# Design review: a nanobody against a HigA antidote protein

Target, the HigA family addiction module antidote protein from Rhizobium rosettiformans: MSDFPPVHPGEVLIGDFLKPLGLSQKVLAKALCISQTHISDVVNGRRAISAETALRLSRYFGTTAEFWIGMQATYELELARDHYQHIIDAEVKPCIA

Starting nanobody (VHH): QVQLQESGGGLVQAGGSLRLSCTASGRGFGDYGIGWFRQAPGKDREFVAAISFNGRRTDNAGSVKGRFTISRDNAKNTVYLQMNSLKPEDTAVYYCAAGWGSYRMSLSSVVYWGQGTQVTVSS

Predicted complex (target, then binder):
């Protein structure tokens, strides 16, 4: 098991797309037709990538939408496991024994 | 959908080197971060190293840092793990793993697993 926290897809967006391509968050927000605040929140991990945003990103960058949604789902699940798995194991019993 | 096949395992003396390869078939290899996990007898599967979908970021477990180097060639749908300065403690089955984009992987973030390749380091 790795000792590092889960990677939010906003970290991938800024580190693997914006910086290498020389694109600002302002330029991206304009290109995606969404607010600059929305992009800033995604990049800083305050906002999830929604299905609509994933489709906009996939169109603009040439990825699949599944690329973005998959990273978001993985992040959320890993975070939830870190915080809640022991509690869930204790209080939720498997339906099939 | 990606299928992963490891190769390059074998027997090597302590201090030696091996290079593992993980070759992918199927669509979308370039969408996945690729990692290596290993499992020694009687132990849990543990993270070894990972590389992001575009190869720009890597991460290594502390126990292998400085000795193992992960790299990828997306034109060949292949990820490599160069293992140097091998120790008997590195003996394990090594598994290739795919996850969405990430250079940091845990057991629960893996979407696809390979079949595994045995690495044995004798003293």
């Amino acid at each position: 098991m790795s000792d590092f926290p889960p990677v939010h897809p906003g970290e991938v967006l800024i580190g693997d797309f914006l910086k290498p391509l020389g694109l600002s968050q302002k330029v991206l927000a304009k290109a995606l037709c969404i607010s600059q605040t929305h992009i800033s929140d995604v990049v800083n991990g305050r906002r999830a990538i929604s299905a609509e945003t994933a489709l906009r990103l996939s169109r603009y960058f040439g990825t699949t939408a599944e690329f973005w949604i998959g990273m978001q789902a993985t992040y959320e699940l890993e975070l939830a496991r870190d915080h809640y798995q022991h509690i869930i194991d204790a209080e939720v019993k498997p339906c099939i024994a | 959908q990606v299928q992963l096949q490891e190769s390059g395992g074998g027997l090597v003396q302590a201090g030696g080197s091996l290079r593992l390869s993980c070759t992918a078939s199927g669509r979308g290899f370039g969408d996945y971060g690729i990692g290596w996990f290993r499992q020694a007898p009687g132990k849990d599967r543990e993270f070894v190293a990972a590389i992001s979908f575009n190869g720009r970021r890597t991460d290594n477990a502390g126990s292998v840092k400085g000795r193992f180097t992960i790299s990828r060639d997306n034109a060949k749908n292949t990820v490599y793990l160069q293992m140097n300065s091998l120790k008997p403690e590195d003996t394990a089955v090594y598994y290739c793993a795919a996850g969405w984009g990430s250079y940091r992987m845990s057991l629960s973030s893996v979407v696809y697993w390979g079949q595994g390749t045995q690495v044995t380091v004798s003293s």

Residues are numbered sequentially along each chain, not by an antibody scheme. All structures and outcomes here were predicted rather than measured, and real binding may differ.

The starting site combined hydrophobic surface with acidic side chains. The binder's F53 and W100 covered a helical patch formed by target V12, F17, F67, G70 and M71. The binder's CDR3 also reached target F4 and V7 in the N-terminal loop, while target E11, D16, E78 and R81 supplied polar contacts. Each round mutated the current lead, meaning the best design up to that point, and was compared with it.

## Round 1: Y103F

Y103F removed the hydroxyl from a CDR3 tyrosine that lay against target V7 and hydrogen-bonded to target E11. Predicted affinity fell. The phenylalanine lost that bond and only grazed V7, suggesting that the hydroxyl had helped hold the ring in place.

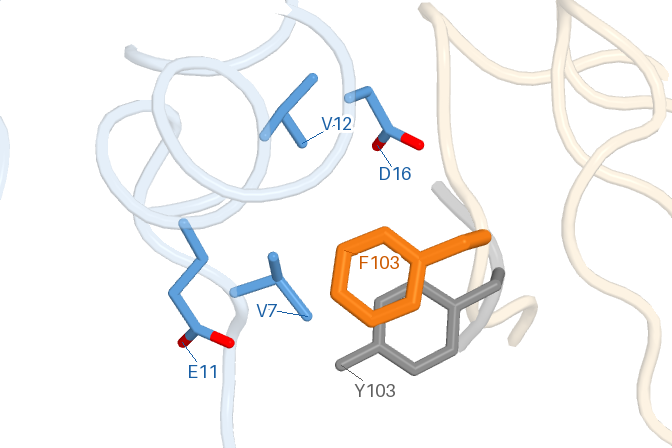
Y103F is shown with the old side chain in gray, the new one in orange, and target V7, E11, V12 and D16 in blue. Dashes in these pictures mark polar contacts in a single prediction; the discussion ignores those that don't recur across predictions.

## Round 2: S108A

S108 in CDR3, which hydrogen-bonded to target E78 and R81 and rested against the latter, became alanine. The calculation disfavored the change. The variant could not be placed reliably on the target, possibly because alanine has no hydroxyl to engage these charged residues.

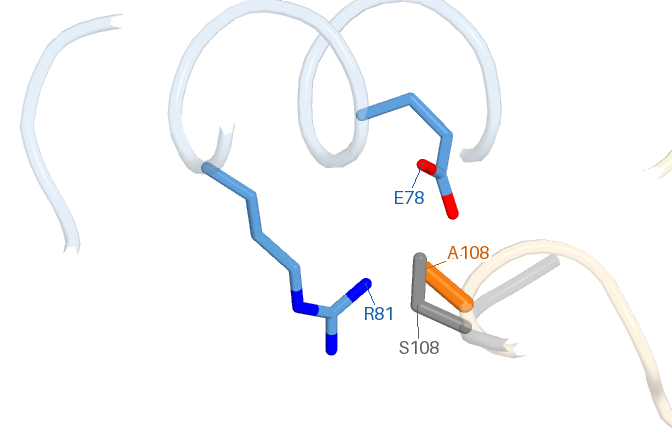
S108A is overlaid on the earlier design's pose, beside target E78 and R81.

## Round 3: Y32F and R104W

Y32F changed a CDR1 residue with no consistent target contact, and R104W replaced a CDR3 arginine that touched target F4 and V7. Computed binding went up, and the double mutant became the current lead.

F32 still made no lasting contact. W104 spread over target S2, F4, P5, P6, V7 and E78 and hydrogen-bonded to the backbone of F4 and P5. Elsewhere, binder F47 met target M1 and the binder's M105 backbone bonded to target S2, while binder Y103 left target V7. A broad ring plausibly suited this proline-containing loop, although neither mutation was tested alone.

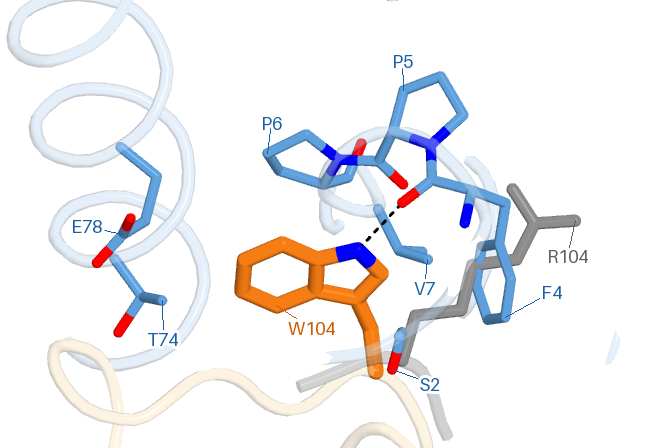
R104W is shown with target S2, F4, P5, P6, V7 and E78.

## Round 4: M105T

M105T put a branched side chain at a CDR3 position whose backbone hydrogen-bonded to target S2. The result was a fall in predicted affinity.

T105 only brushed target S2 and E78. Binder F47, W100 and W104 lost their contacts with target M1, M71 and S2, respectively, although binder F53 gained target V12 and binder R56 gained target G15 and D16. Branching close to the main chain may have disturbed the backbone pairing.

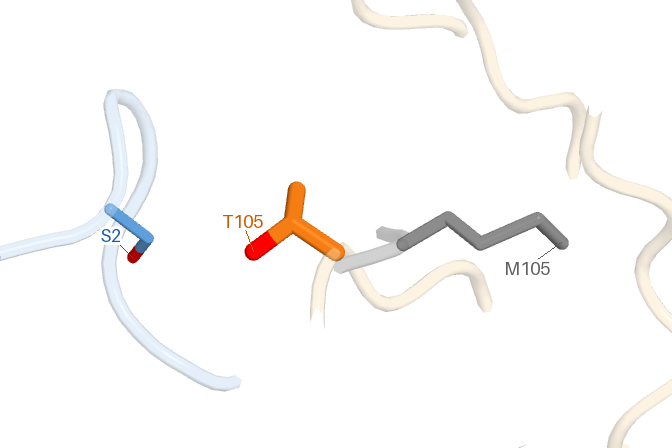
M105T is shown beside target S2.

## Round 5: G99A

G99A added a methyl group at a CDR3 position with no stable target contact. The calculation favored it, and it was carried forward. A99 did not engage the target either, and binder W104 lost its contact with target V7. The contacts do not explain the gain, though alanine may have steadied the loop by limiting backbone motion.

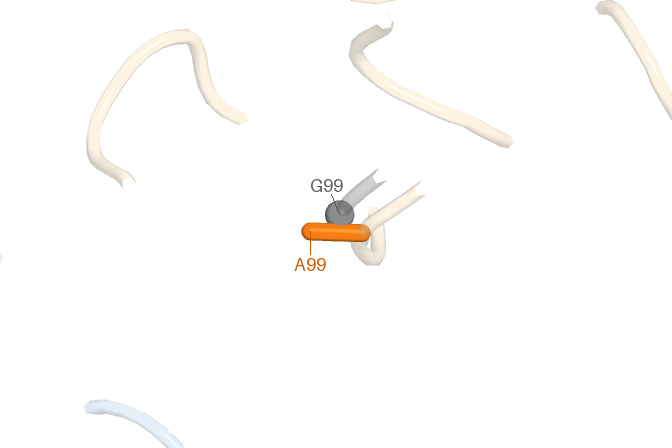
G99A is shown with no target residue close enough to draw.

## Round 6: D59E

D59 in CDR2, lying against target F4 and near the like charge of target D3, was lengthened to glutamate. Computed binding went down. E59 kept both the packing and the acidic neighbor, so the contacts offered no clear reason.

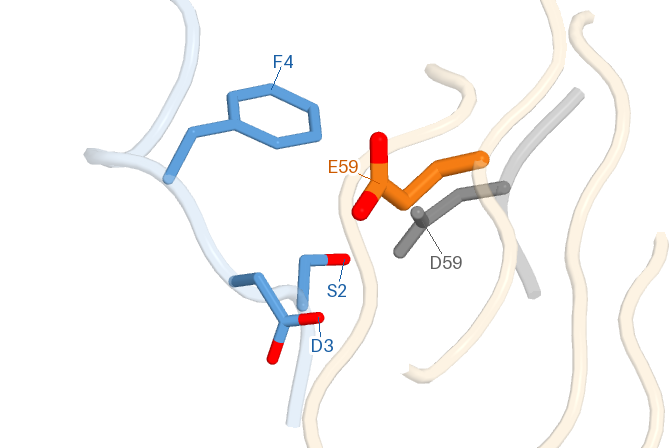
D59E is shown with target S2, D3 and F4.

## Round 7: S106I and S108I

Two CDR3 serines became isoleucine together. Both had hydrogen-bonded to target E78, and S106 also touched target M1. Predicted affinity fell sharply, and no dependable binding arrangement emerged. Bulky hydrocarbon in place of hydroxyls probably left the target's carboxylate short of partners, but each mutation's share is unknown.

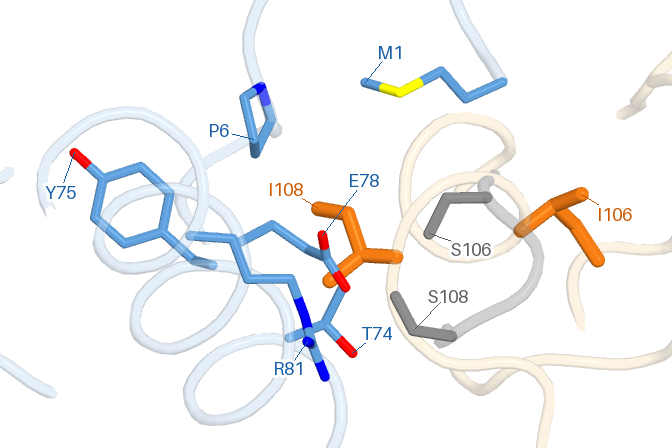
S106I and S108I are overlaid on the earlier design's pose, near target M1, T74, E78 and R81.

## Round 8: D31N

D31N neutralized a CDR1 aspartate that hydrogen-bonded to target T64 and leaned on target F67. The mutation was disfavored by the calculation. N31 stayed against F67, with its hydrogen bond now going to the backbone of T64. The carboxylate may have been the better partner for this threonine, although the contacts changed little.

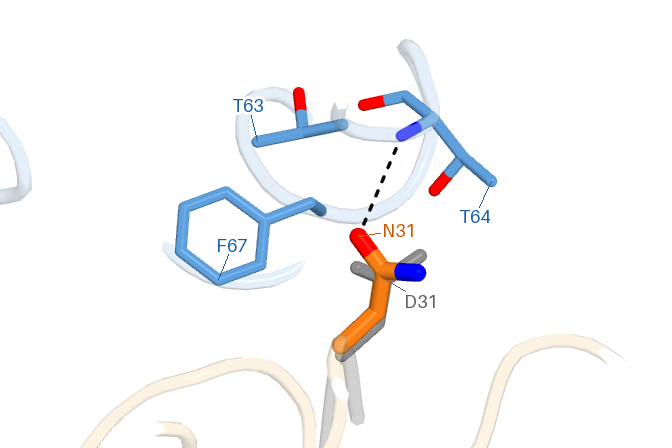
D31N is shown with target T63, T64 and F67.

## Round 9: R57G

R57G removed a CDR2 side chain that had formed salt bridges with target E11 and D16 at the start, but only skimmed target G15 and D16 in the current lead. Computed binding went down steeply.

G57 had no persistent contact, while binder D59 gained a hydrogen bond to target S2. These changes hardly account for so large a loss. Arginine may have offered longer-range attraction to the acidic surface, or glycine may have loosened CDR2.

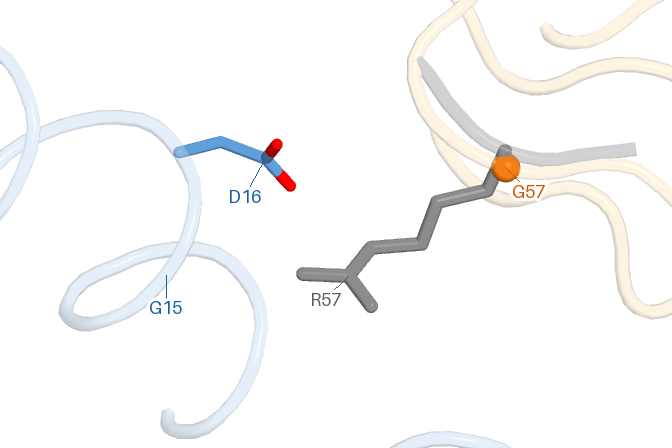
R57G is shown near target G15 and D16.

## Round 10: Y103T

Y103 in CDR3, by now resting on target F4, was replaced with the smaller threonine. Predicted affinity dropped. T103 made a backbone hydrogen bond with target S2 but gave up the packing. Together with Y103F, this suggested that neither a ring nor a hydroxyl alone could stand in for tyrosine.

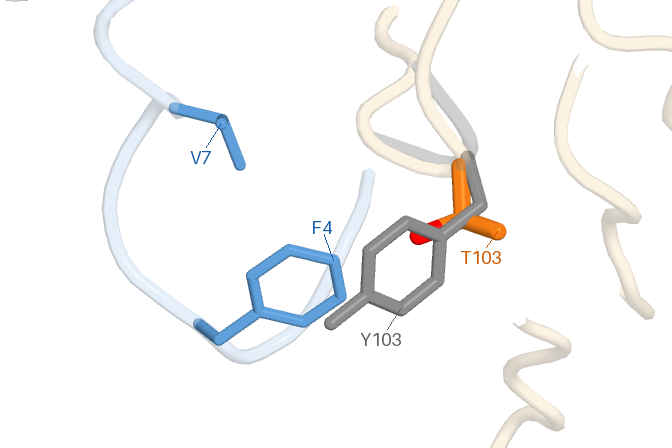
Y103T is shown with target F4 and V7.

## Round 11: G101D

G101D introduced an acid at a CDR3 glycine in faint contact with target F67 and M71. The calculation strongly disfavored it and left the binder's placement uncertain. There was probably little room for a side chain here, and burying a charge against hydrophobic residues is generally costly.

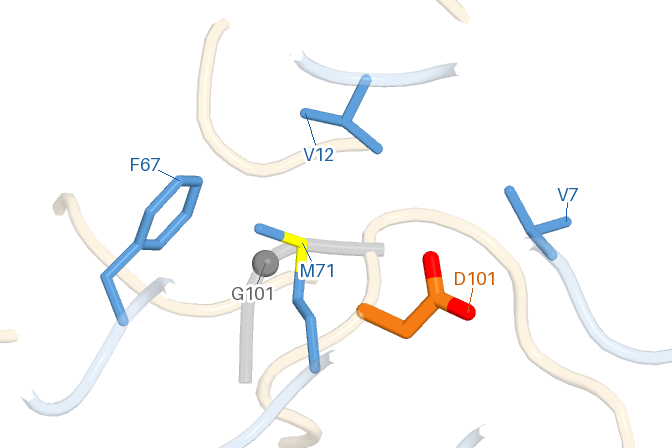
G101D is shown with target V7, V12, F67 and M71.

## Round 12: S106P

Proline replaced S106, the CDR3 serine that touched target M1 and hydrogen-bonded to target E78. Computed binding went down.

P106 sat against target M1, T74 and E78 without the hydrogen bond. Binder W104 gained target V7 and Y75, but lost target S2 and its bond to the target's F4 backbone. Binder D31 bonded to the backbone of target T64, and binder D59 moved clear of target D3. These gains apparently could not replace the lost hydrogen bonds, and proline may also have strained the loop.

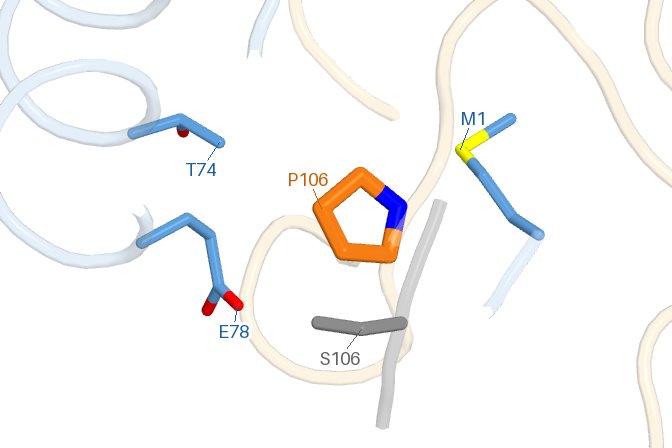
S106P is shown with target M1, T74 and E78.

## Round 13: N54Q

N54Q lengthened a CDR2 amide side chain that hydrogen-bonded to target D16. This lowered predicted affinity. Q54 made only marginal contact with D16, so the extra methylene probably carried the amide out of bonding position.

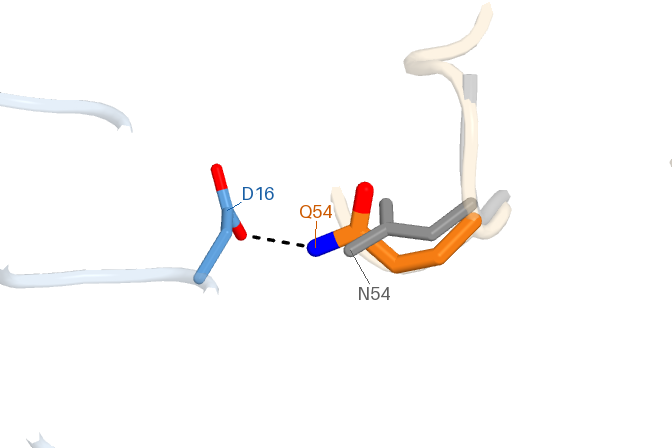
N54Q is shown beside target D16.

## Round 14: W104Y

W104Y exchanged one aromatic residue for another in CDR3. The tryptophan had covered target S2, F4, P5, P6, T74 and E78 and hydrogen-bonded to the F4 backbone. Predicted affinity rose, making this variant the current lead.

Y104 gave up T74 and the backbone bond, but kept the other packing and hydrogen-bonded to target E78. Binder S102 also settled against target V7. Tyrosine seemed to suit both sides of this spot, offering a ring to the loop and a hydroxyl to the helix.

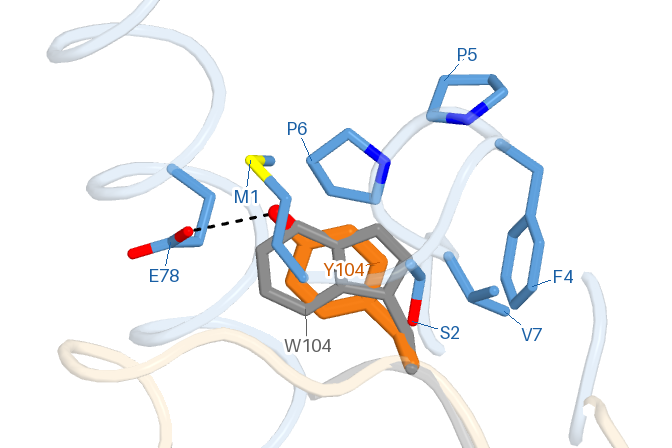
W104Y is shown with target S2, F4, P5, P6, V7 and E78.

## Round 15: R56H and W100I

R56H replaced a CDR2 arginine that formed a salt bridge with target D16 and hydrogen-bonded to the backbone of target G15. W100I replaced the CDR3 tryptophan lying across target E66, F67, G70 and M71. The pair was heavily disfavored by the calculation.

H56 scarcely reached D16, and I100 retained only F67 and G70. Both the lost charge pairing and the reduced hydrophobic coverage could have mattered, and their effects were not separated.

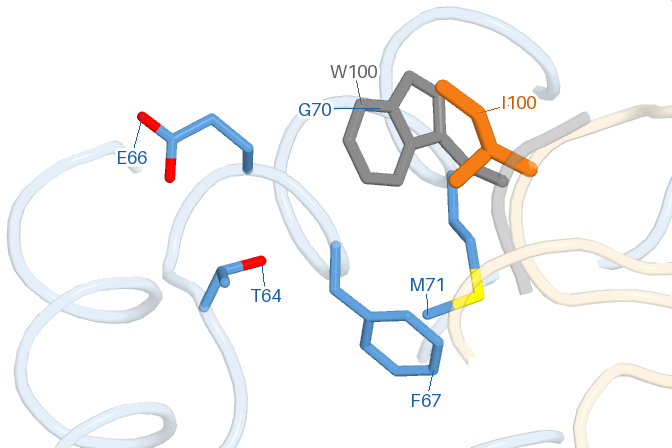
W100I is shown with target E66, F67, G70 and M71.

## Round 16: S102K

S102, a small CDR3 residue tucked against target V7, became lysine. Computed binding went far down, and the prediction gave no trustworthy complex. A long, charged side chain may not have fitted beside this hydrophobic part of the target.

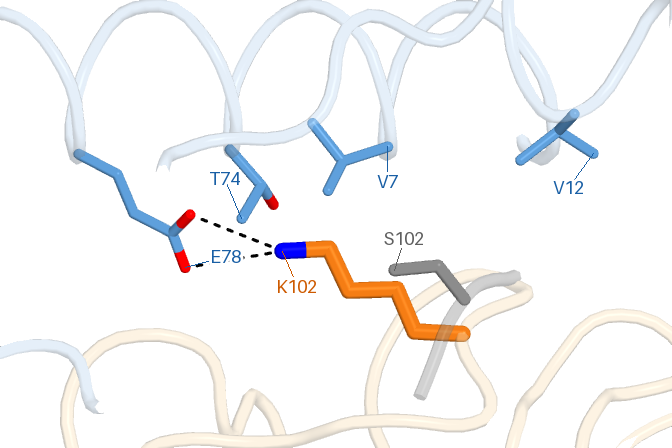
S102K is shown with target V7, V12, T74 and E78.

## Round 17: Y104K

Y104K placed a flexible, positive side chain where the CDR3 tyrosine contacted target S2, F4, P5 and P6 and both touched and hydrogen-bonded to target E78. A large fall in predicted affinity followed.

K104 touched only target F4 and V7 and formed no salt bridge with E78. Binder F47 lost target M1, binder S102 lost target V7, and binder D59 moved away from target D3. A positive charge was apparently no substitute for the ring's broad surface.

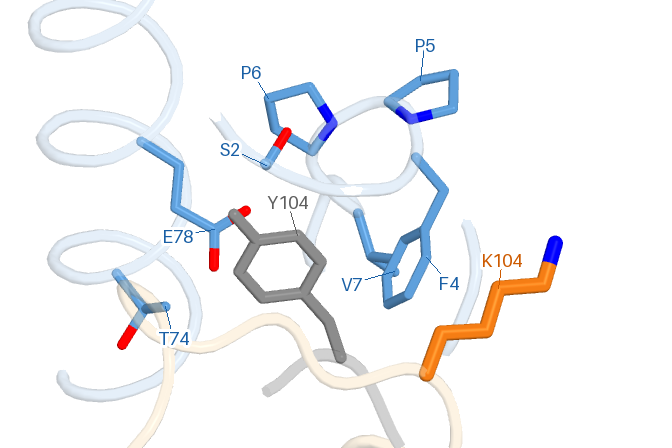
Y104K is shown with target S2, F4, P5, P6, V7 and E78.

## Round 18: Y104L

Y104L put leucine in place of the same tyrosine, which spanned the target's N-terminal loop and E78. The calculation disfavored it by a wide margin.

L104 reached only target F4. Binder S102 and Y103 lost their packing against target V7 and F4, respectively, and binder D59 again left target D3. Hydrophobicity alone seemed insufficient, pointing to a need for the reach and flat shape of an aromatic ring.

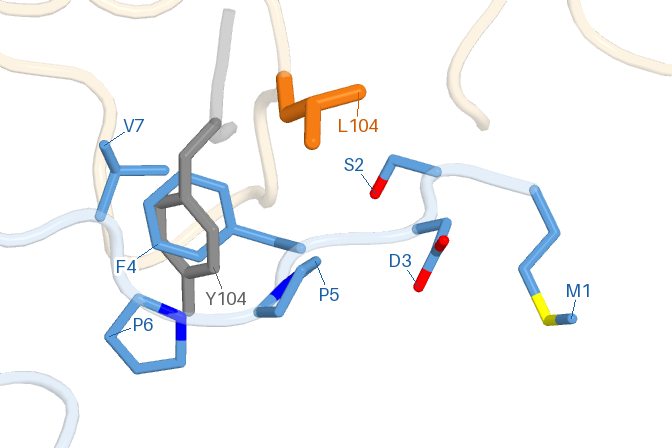
Y104L is shown with target S2, D3, F4, P5, P6 and V7.

## The final design

The best design came from round 14. It carried Y32F, G99A and R104Y, the last reached by way of tryptophan. Its predicted affinity was far above that of the starting nanobody, and its interface was modelled with confidence.

Final sequence: QVQLQESGGGLVQAGGSLRLSCTASGRGFGDFGIGWFRQAPGKDREFVAAISFNGRRTDNAGSVKGRFTISRDNAKNTVYLQMNSLKPEDTAVYYCAAAWGSYYMSLSSVVYWGQGTQVTVSS

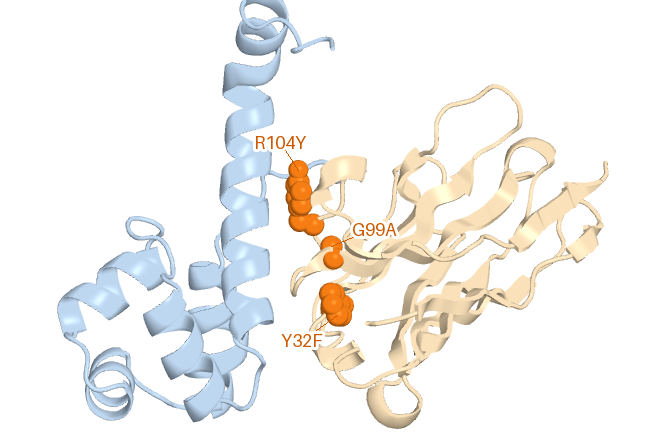
The final complex is shown with the target in pale blue, the binder in pale orange, and the side chains that differ from the start as orange spheres.

## What this target wants from a binder

At the target's N-terminal loop, the predictions favored an aromatic residue at binder position 104, with tyrosine ahead of tryptophan and far ahead of lysine or leucine. They also favored keeping binder Y103 against target F4, and binder M105, whose backbone paired with target S2. Target E78 was best served by hydroxyl groups, supplied by binder Y104, S106 and S108.

On the helical surface, binder F53 and W100 provided the aromatic packing, although F53 was never varied and W100 was changed only in a pair. Around target D16, the calculation preferred the binder's short amide N54 and its arginine R57, with R56 supplying the salt bridge. Aspartate beat its close relatives at binder positions 31 and 59, and alanine beat glycine at position 99 without steadily touching the target.

The predictions argued against putting larger, charged residues at binder G101 or S102, replacing the serines facing target E78 with nonpolar residues, stripping arginine from CDR2, or giving up the ring at binder position 104.